# Tuning a minibinder against a DUF6471 protein

The target is a DUF6471 domain-containing protein from Burkholderiaceae, and the sequence used here may be just one domain of it.

Target sequence: MDWYQVARNVLRAELVRHGVSYRQLATLLANIGVRETERSIANKLSRGSFSFAFYLQCMRALGRTDFRVDLTDVT

Starting minibinder, 75 residues: SSNLKAELAAVIVRVLFAIMAAYLKAKREGKLSPDAVKALKAKVEELIQPYKDYLTEEDAEEIREIFREFIEENQ

Backbone model:
């Protein structure tokens, strides 16, 4: 399984679901202190290789920080 | 069918994102002790267990490796 491709597909689906363009995503990322250009986003979301941290920052910028993992023993 | 496997993979990635977000939150709050890291690694194993009949051993090890690499990048 290409898990990085799965992550790209998950993020693209979220962008479509929310009606967010790559330009708008760049603005949302900037609002949370993450510098990213529209062109770099397009490259990463097509077939680019990058860390899972990038996908996580995009999900955070979209307001998708709703976590279902119980970490009472670790926090 | 192939659609079921793709939906499962997306669920796995979303949970993996939640575990990674918890790691970064603990790090930001100064709560990333060795015990906290051990507990987060245990959460990755808990993610894998319900799907062991649908995941190859290679897929399970790739999921573990993605989290291990994420930790290394975000120490």
């Amino acid at each position: 399984m290409d898990w990085y491709q799965v992550a790209r597909n998950v993020l693209r689906a979220e962008l479509v679901r929310h009606g967010v363009s790559y330009r708008q995503l760049a603005t949302l990322l900037a609002n949370i202190g993450v510098r990213e250009t529209e062109r770099s986003i397009a490259n990463k979301l097509s077939r680019g290789s990058f860390s899972f941290a990038f996908y996580l920052q995009c999900m955070r910028a979209l307001g998708r920080t709703d976590f279902r993992v119980d970490l009472t023993d670790v926090t | 069918s192939s659609n079921l496997k793709a939906e499962l993979a997306a669920v796995i990635v979303r949970v993996l994102f939640a575990i990674m977000a918890a790691y970064l939150k603990a790090k930001r709050e100064g709560k990333l002790s060795p015990d906290a890291v051990k507990a987060l690694k245990a959460k990755v194993e808990e993610l894998i267990q319900p799907y062991k009949d649908y995941l190859t051993e290679e897929d399970a090890e790739e999921i573990r490796e993605i989290f291990r690499e994420f930790i290394e990048e975000n120490q």

The site on the target combines helical residues, including Trp3, Val6, Glu14, Phe52, Tyr55 and Leu56, with a loop carrying Phe67, Val69, Leu71 and Val74. The starting binder laid its first helix across this surface, with its second helix beside the loop and its third near the target's N-terminus.

Everything reported here, structures and binding effects alike, comes from computation rather than measurement. At each step, a script made mutations in the best variant so far, called the working design, and the result was ranked against it.

## Step 1: A36L and K43F

In the binder's second helix, Ala36 touched target Val74, while Lys43 lay against target Val69 and Leu71 and hydrogen-bonded to the backbone of Asp70. The double mutant was expected to bind more weakly than the starting design.

It could not be placed reliably on the target and was dropped. Phenylalanine cannot make lysine's side-chain hydrogen bond, which may have contributed.

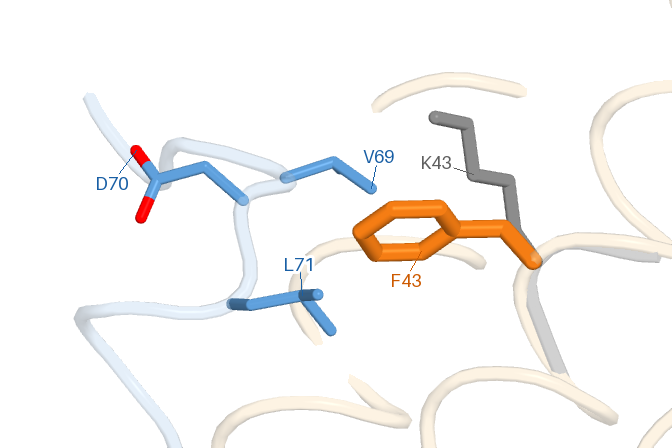
K43F near target Val69, Asp70 and Leu71, with the old side chain in gray, the new one in orange and target residues in blue. In every panel, a dashed line is a polar contact in that particular model; a bond that most other predictions lack is treated as absent in the text.

## Step 2: I66A

Ile66, in the binder's third helix, rested against target Trp3 and Phe52. With alanine there, predicted binding fell sharply.

No dependable binding arrangement emerged. Alanine's methyl group was probably too small to fill the space beside those aromatic rings.

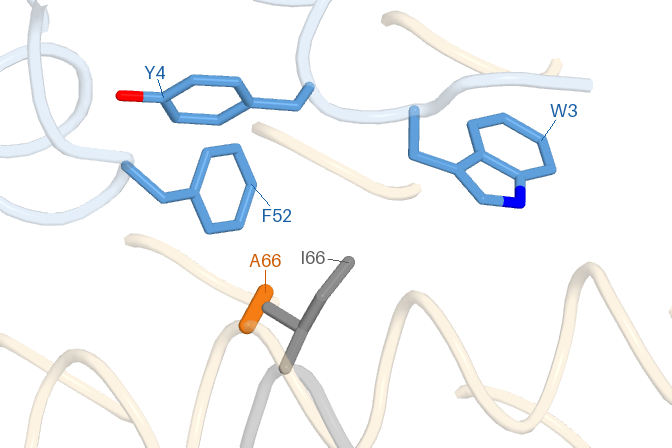
I66A beside target Trp3, Tyr4 and Phe52.

## Step 3: K31Q and F70S

Binder Lys31 sat in a loop without lasting target contact, and Phe70, in the third helix, grazed target Ala53. This variant was predicted to be a weaker binder than the working design.

Its placement was uncertain. Losing a large hydrophobic ring may have loosened the edge of the interface or the binder's own fold, though the mutations were not tested separately.

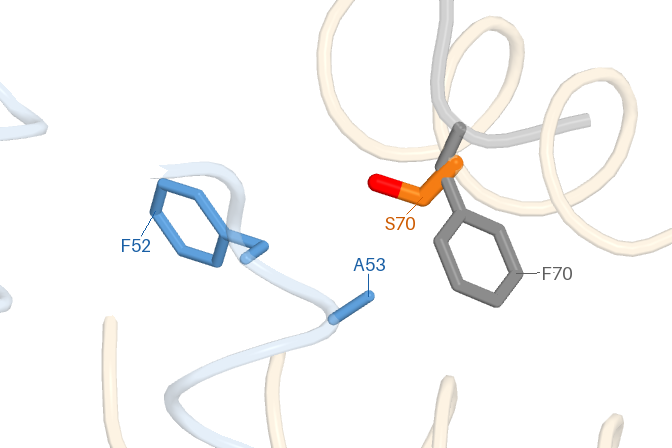
F70S near target Phe52 and Ala53.

## Step 4: V15K and K25R

Neither Val15 nor Lys25, both in the binder's first helix, touched the target consistently. The variant was expected to bind more tightly, and it became the working design.

Lys15 still had no regular partner, while Arg25 brushed target Asp66. Binder Arg28 also came near the similarly charged target Arg60. Attraction to the aspartate may have helped, but these contacts do not clearly explain the gain.

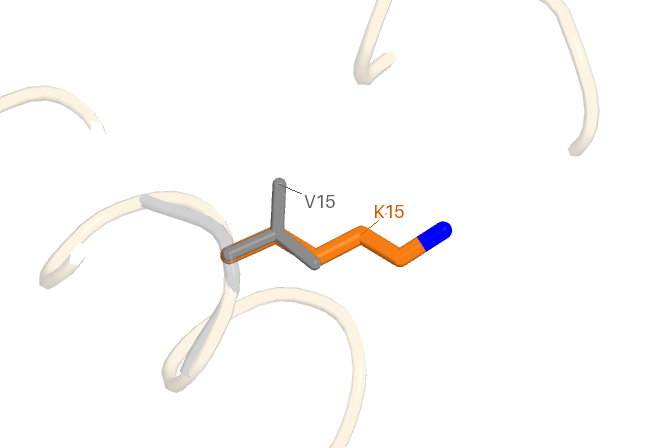
V15K, with no target residue near enough to draw.

## Step 5: I12R and N74V

Ile12, in the binder's first helix, leaned on target Trp3, and Asn74, in the binder's tail, only just reached target Ala53. Computed binding dropped steeply.

The complex could not be modelled with confidence. Putting charged arginine into a hydrophobic contact is a plausible cause, although N74V may share the blame.

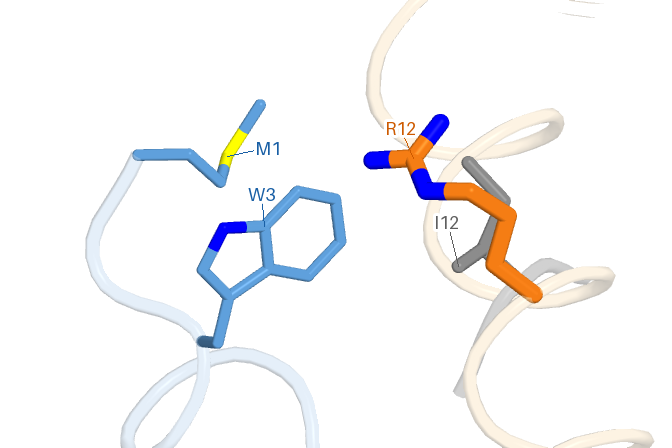
I12R laid onto the earlier design's pose, beside target Met1 and Trp3.

## Step 6: I12L and F17L

Binder Ile12 touched target Trp3, and Phe17, further along the first helix, nestled among target Ala7, Phe52, Tyr55, Leu56 and Met59. The double leucine variant was predicted to be a far weaker binder.

Leu12 kept its partner, but Leu17 no longer reached target Ala7 or Met59. Binder Leu16 and Phe70 also lost contact with target Phe52 and Ala53, respectively. Leucine may have filled the ring's pocket poorly, though I12L could also have mattered.

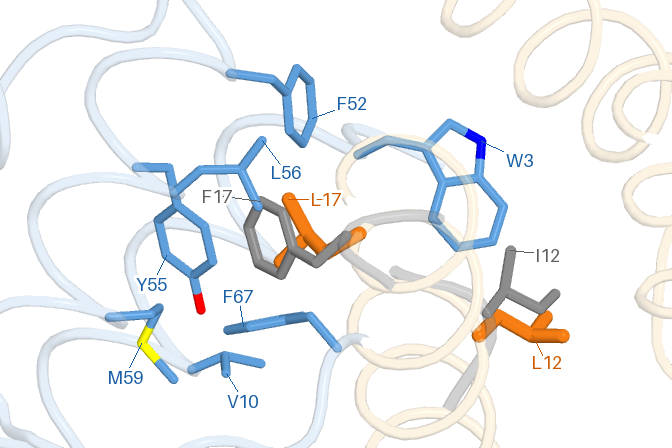
F17L and I12L among target Trp3, Phe52, Tyr55, Leu56 and Met59.

## Step 7: R28K and K31M

Arg28, in the binder's first helix, sat close to target Arg60, while binder Lys31 had no steady partner on the target. The pair of mutations was expected to tighten binding, and both were carried forward.

Neither new residue made lasting target contact, and the close approach of positive charges was gone. Reduced repulsion is a reasonable explanation, but the contribution of K31M is unknown.

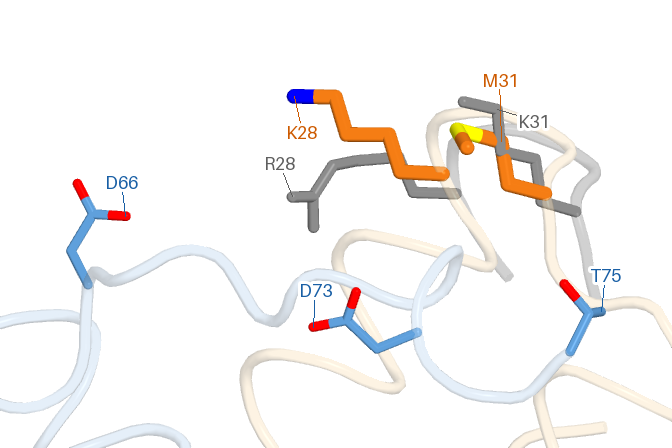
R28K and K31M with target Asp66, Asp73 and Thr75.

## Step 8: V13W

Val13, in the binder's first helix, was surrounded by target Trp3, Val6, Ala7, Val10 and Phe52. Tryptophan sent predicted binding far down.

There was no trustworthy model of the new contacts. A hollow that fitted valine probably had no room for a bulky indole ring.

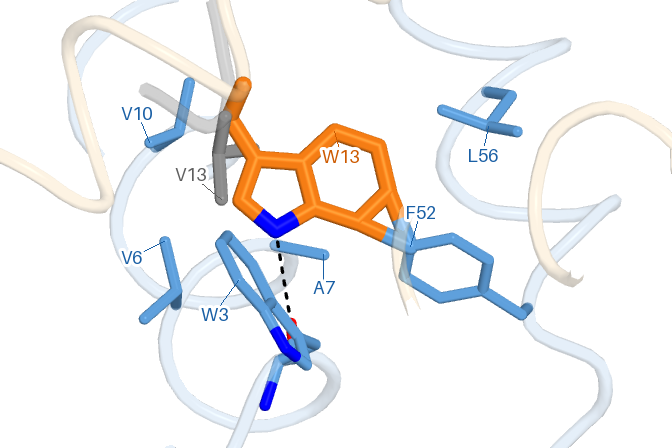
V13W among target Trp3, Val6, Ala7, Val10 and Phe52.

## Step 9: L16W and D59V

Leu16, in the binder's first helix, touched target Phe52. Asp59, in its third, lay against target Trp3 and hydrogen-bonded to the backbone of Met1. This variant was computed to be a much weaker binder.

Its position on the target was unresolved. Tryptophan may have crowded the interface, and valine has no polar side-chain group, so either mutation could be responsible.

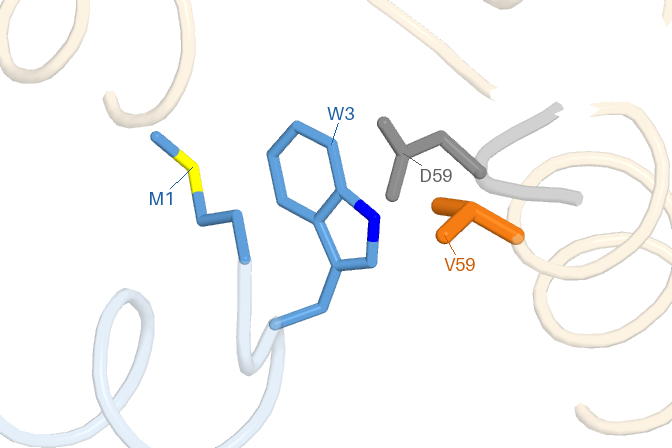
D59V beside target Met1 and Trp3.

## Step 10: A9E and I63L

Ala9, in the binder's first helix, was tucked against target Met1, Trp3 and Val6, and Ile63, in its third, met the same tryptophan. The variant was expected to bind far more weakly.

Leu63 still touched target Trp3, but Glu9 kept only Met1 and Val6. Binder Asp59 and Glu62 also stopped packing against the tryptophan, although Asp59 gained a backbone hydrogen bond to it. The larger, charged glutamate may have disturbed the enclosure around the ring, with I63L possibly adding to the effect.

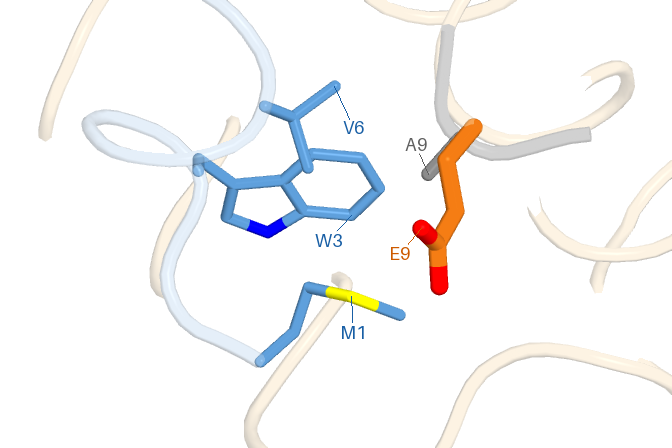
A9E beside target Met1, Trp3 and Val6.

## Step 11: A22L and I66M

Ala22, in the binder's first helix, touched target Val69, while binder Ile66 contacted target Trp3, Tyr4 and Phe52. Predicted binding declined by a wide margin.

The binder shifted on the target. Leu22 had no stable contact, and binder Met66, Val13 and Leu16 were all out of touch with target Phe52. New contacts, including a hydrogen bond from binder Glu69 to target Tyr4, apparently did not compensate. Either longer side chain could have unseated the helices.

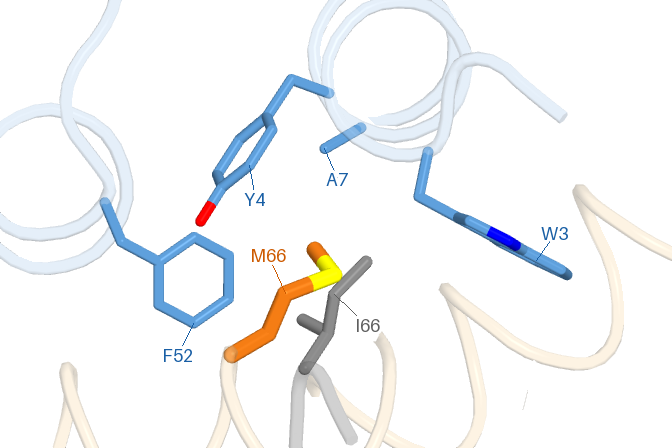
I66M near target Trp3, Tyr4, Ala7 and Phe52.

## Step 12: L8E

Leu8, early in the binder's first helix, made no regular contact with the target. The glutamate variant was predicted to be a stronger binder and became the working design.

Glu8 had no steady partner either. Elsewhere, binder Leu4 now met target Met1 and Trp3, and binder Val11 met target Phe67. Binder Val13 lost target Phe52, and binder Glu62 lost its hydrogen bond to target Trp3. The benefit was probably indirect, since glutamate suits exposed positions near the start of a helix.

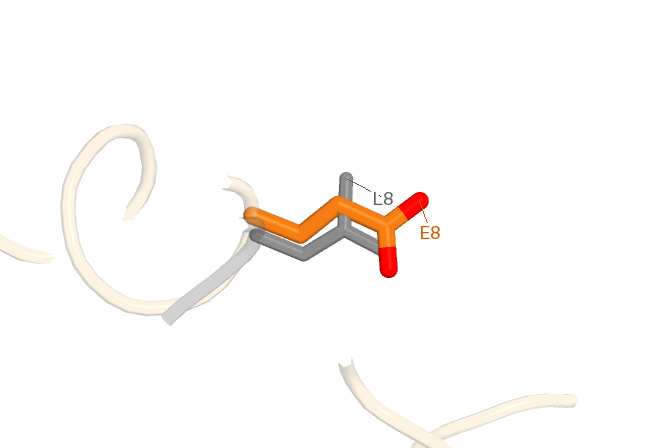
L8E, with no target residue close enough to show.

## Step 13: D59Y

Binder Asp59 now hydrogen-bonded to both the target's Met1 backbone and Trp3, and also rested against that tryptophan. With tyrosine, the binder was expected to hold on much more weakly.

Tyr59 kept the backbone bond and leaned on target Met1, but lost Trp3. Several contacts with target Phe67 also disappeared. Binder Glu62 regained its bond to the tryptophan, yet that seemingly could not replace the compact aspartate's fit.

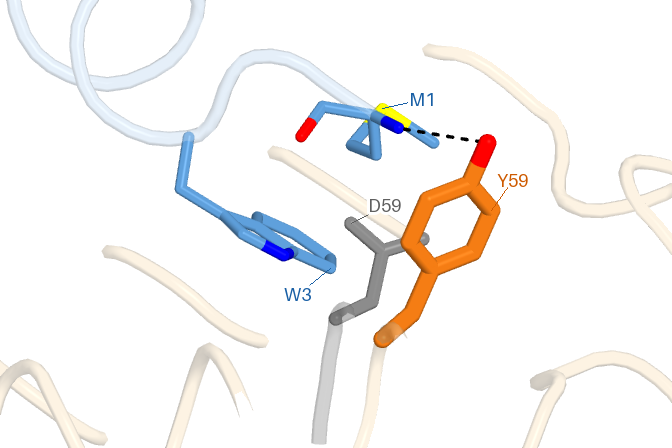
D59Y next to target Met1 and Trp3.

## Step 14: F17Y

This mutation added a hydroxyl to binder Phe17, in its pocket of target Ala7, Phe52, Tyr55, Leu56 and Met59. Modelled binding fell a long way.

Tyr17 hydrogen-bonded to the backbone of target Arg64 but lost Ala7 and Phe52. Satisfying the hydroxyl probably pulled the ring from its hydrophobic seat, a reminder that a new hydrogen bond can cost more than it returns.

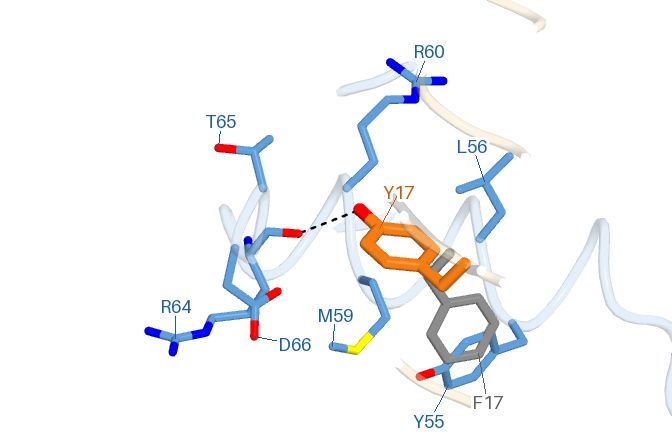
F17Y with target Tyr55, Leu56, Met59 and Arg64.

## Step 15: V13M

In the working design, binder Val13 sat against target Trp3, Val6 and Ala7. The methionine variant was predicted to be a far weaker binder.

Met13 kept those partners and added target Val10, but binder Val11, Arg14 and Lys15 all lost target Phe67. As with tryptophan here, excess bulk is the likely problem: a longer side chain can gain a local contact while displacing its neighbours.

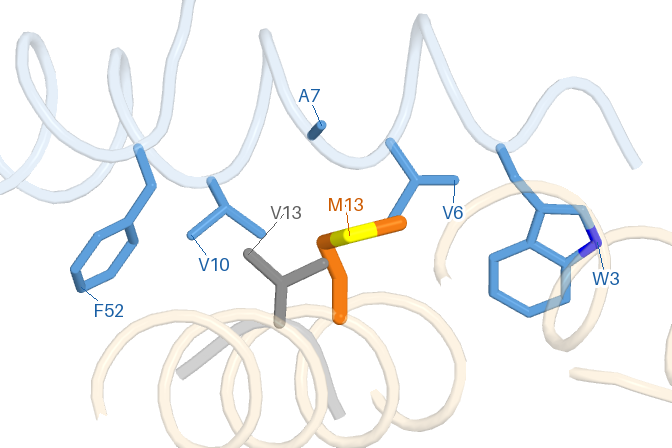
V13M among target Trp3, Val6, Ala7, Val10 and Phe52.

## Step 16: I12L and F17W

Binder Ile12 lay on target Trp3, and binder Phe17 spanned the pocket from target Ala7 to Leu56 and Met59. The variant was expected to bind much less tightly.

Leu12 held its contact. Trp17 gained target Val10 but lost Leu56 and Met59, suggesting that the larger ring sat differently. Because I12L also accompanied F17L, a cost from that shared mutation cannot be excluded.

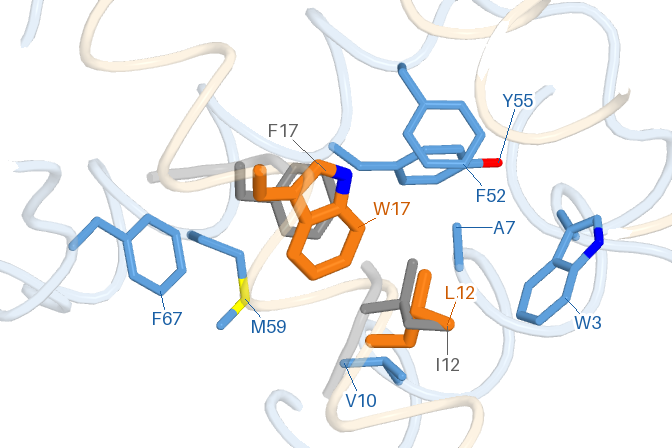
F17W and I12L with target Trp3, Ala7, Val10, Phe52, Tyr55 and Met59.

## Step 17: M20Y and I63M

Met20, in the binder's first helix, covered target Phe52 and Leu56, while binder Ile63 touched target Trp3. Predicted binding went down sharply.

Both replacements kept the same partners, but binder Val11 and Lys15 lost their hold on the target's loop, and binder Arg25 approached the like-charged target Arg68. Altered side-chain shapes may have upset the wider fit, though the contacts single out neither mutation.

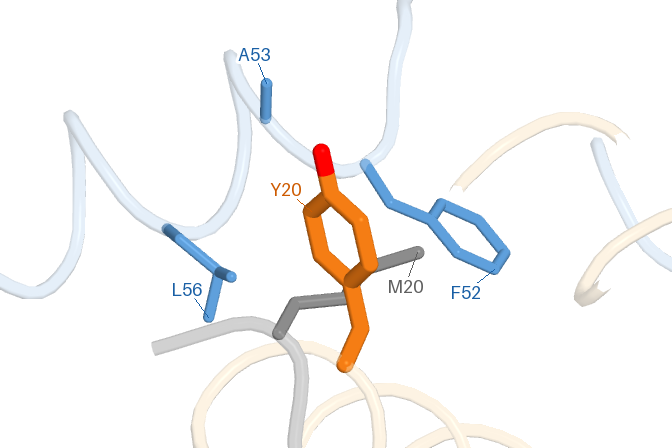
M20Y beside target Phe52, Ala53 and Leu56.

## Step 18: F17L and A21S

Binder Phe17 occupied its hydrophobic pocket, and Ala21, one helical turn along, touched target Thr65. This variant was computed to be a far weaker binder.

Leu17 again fell short of target Ala7 and Met59, and Ser21 merely skimmed target Leu56. Binder Arg14 also stopped packing against target Glu14. An underfilled pocket would fit both F17L results, although that mutation was never tried alone.

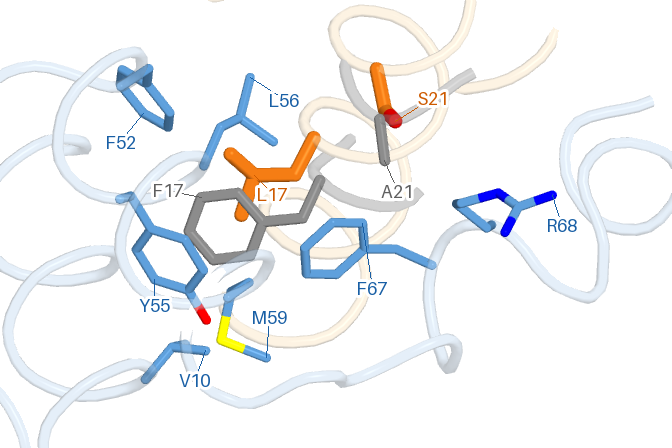
F17L and A21S with target Phe52, Tyr55, Leu56, Met59 and Phe67.

## Step 19: I12M and A21E

Binder Ile12 and Ala21 contacted target Trp3 and Thr65, respectively. The variant was expected to bind far more weakly than the working design.

Met12 stayed on the tryptophan, while Glu21 touched target Arg60 and hydrogen-bonded to Thr65. However, binder Lys15 and Ala18 lost target Val69, and binder Arg25 neared target Arg68. Accommodating the longer side chains may have cost packing along the target's loop.

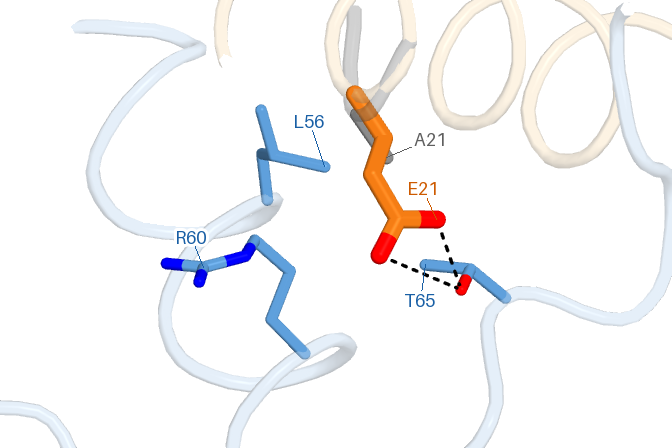
A21E near target Leu56, Arg60 and Thr65.

## The best design: L8E, V15K, K25R, R28K and K31M

The working design from step 12 ranked highest overall, with predicted binding far stronger than that of the start.

Final sequence: SSNLKAEEAAVIVRKLFAIMAAYLRAKKEGMLSPDAVKALKAKVEELIQPYKDYLTEEDAEEIREIFREFIEENQ

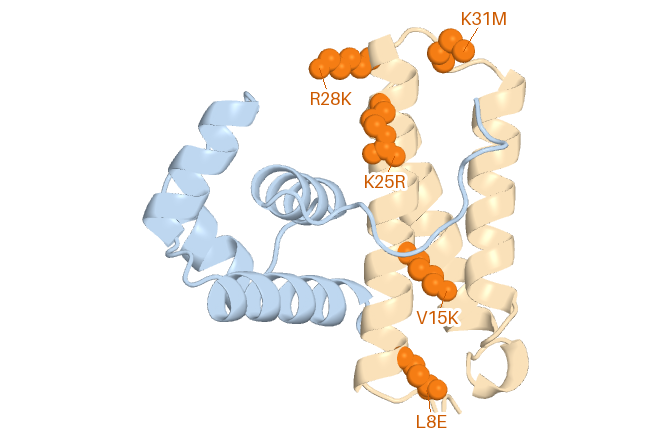
The final complex, with the target in pale blue, the binder in pale orange and side chains that differ from the start as orange spheres.

## What this target wants from a binder

The predictions favor a close-fitting enclosure around target Trp3. On the binder, that meant a small Ala9, branched hydrophobic Ile12, Val13, Ile63 and Ile66, and a short, hydrogen-bonding Asp59. Next to it, the target patch of Phe52, Tyr55, Leu56 and Met59 was best served by the plain aromatic ring of binder Phe17, flanked by Leu16 and Met20. Single mutations support the choices at binder positions 13, 17, 59 and 66, while evidence for the others comes from pairs.

Around that core, the best model paired binder Arg14 and Lys43 with target Glu14 and Asp73 in salt bridges, and kept the first helix against target Phe67 and Val69.

The predictions argue against extra bulk at binder position 13, a hydroxyl on the ring at 17, tyrosine at 59 and alanine at 66. More tentatively, they disfavor charge at 9 or 12 and a close positive charge facing target Arg60. Every predicted gain came from positions that were not packed against the target when mutated, so the favored approach is to preserve the core's shape and adjust the surface around it.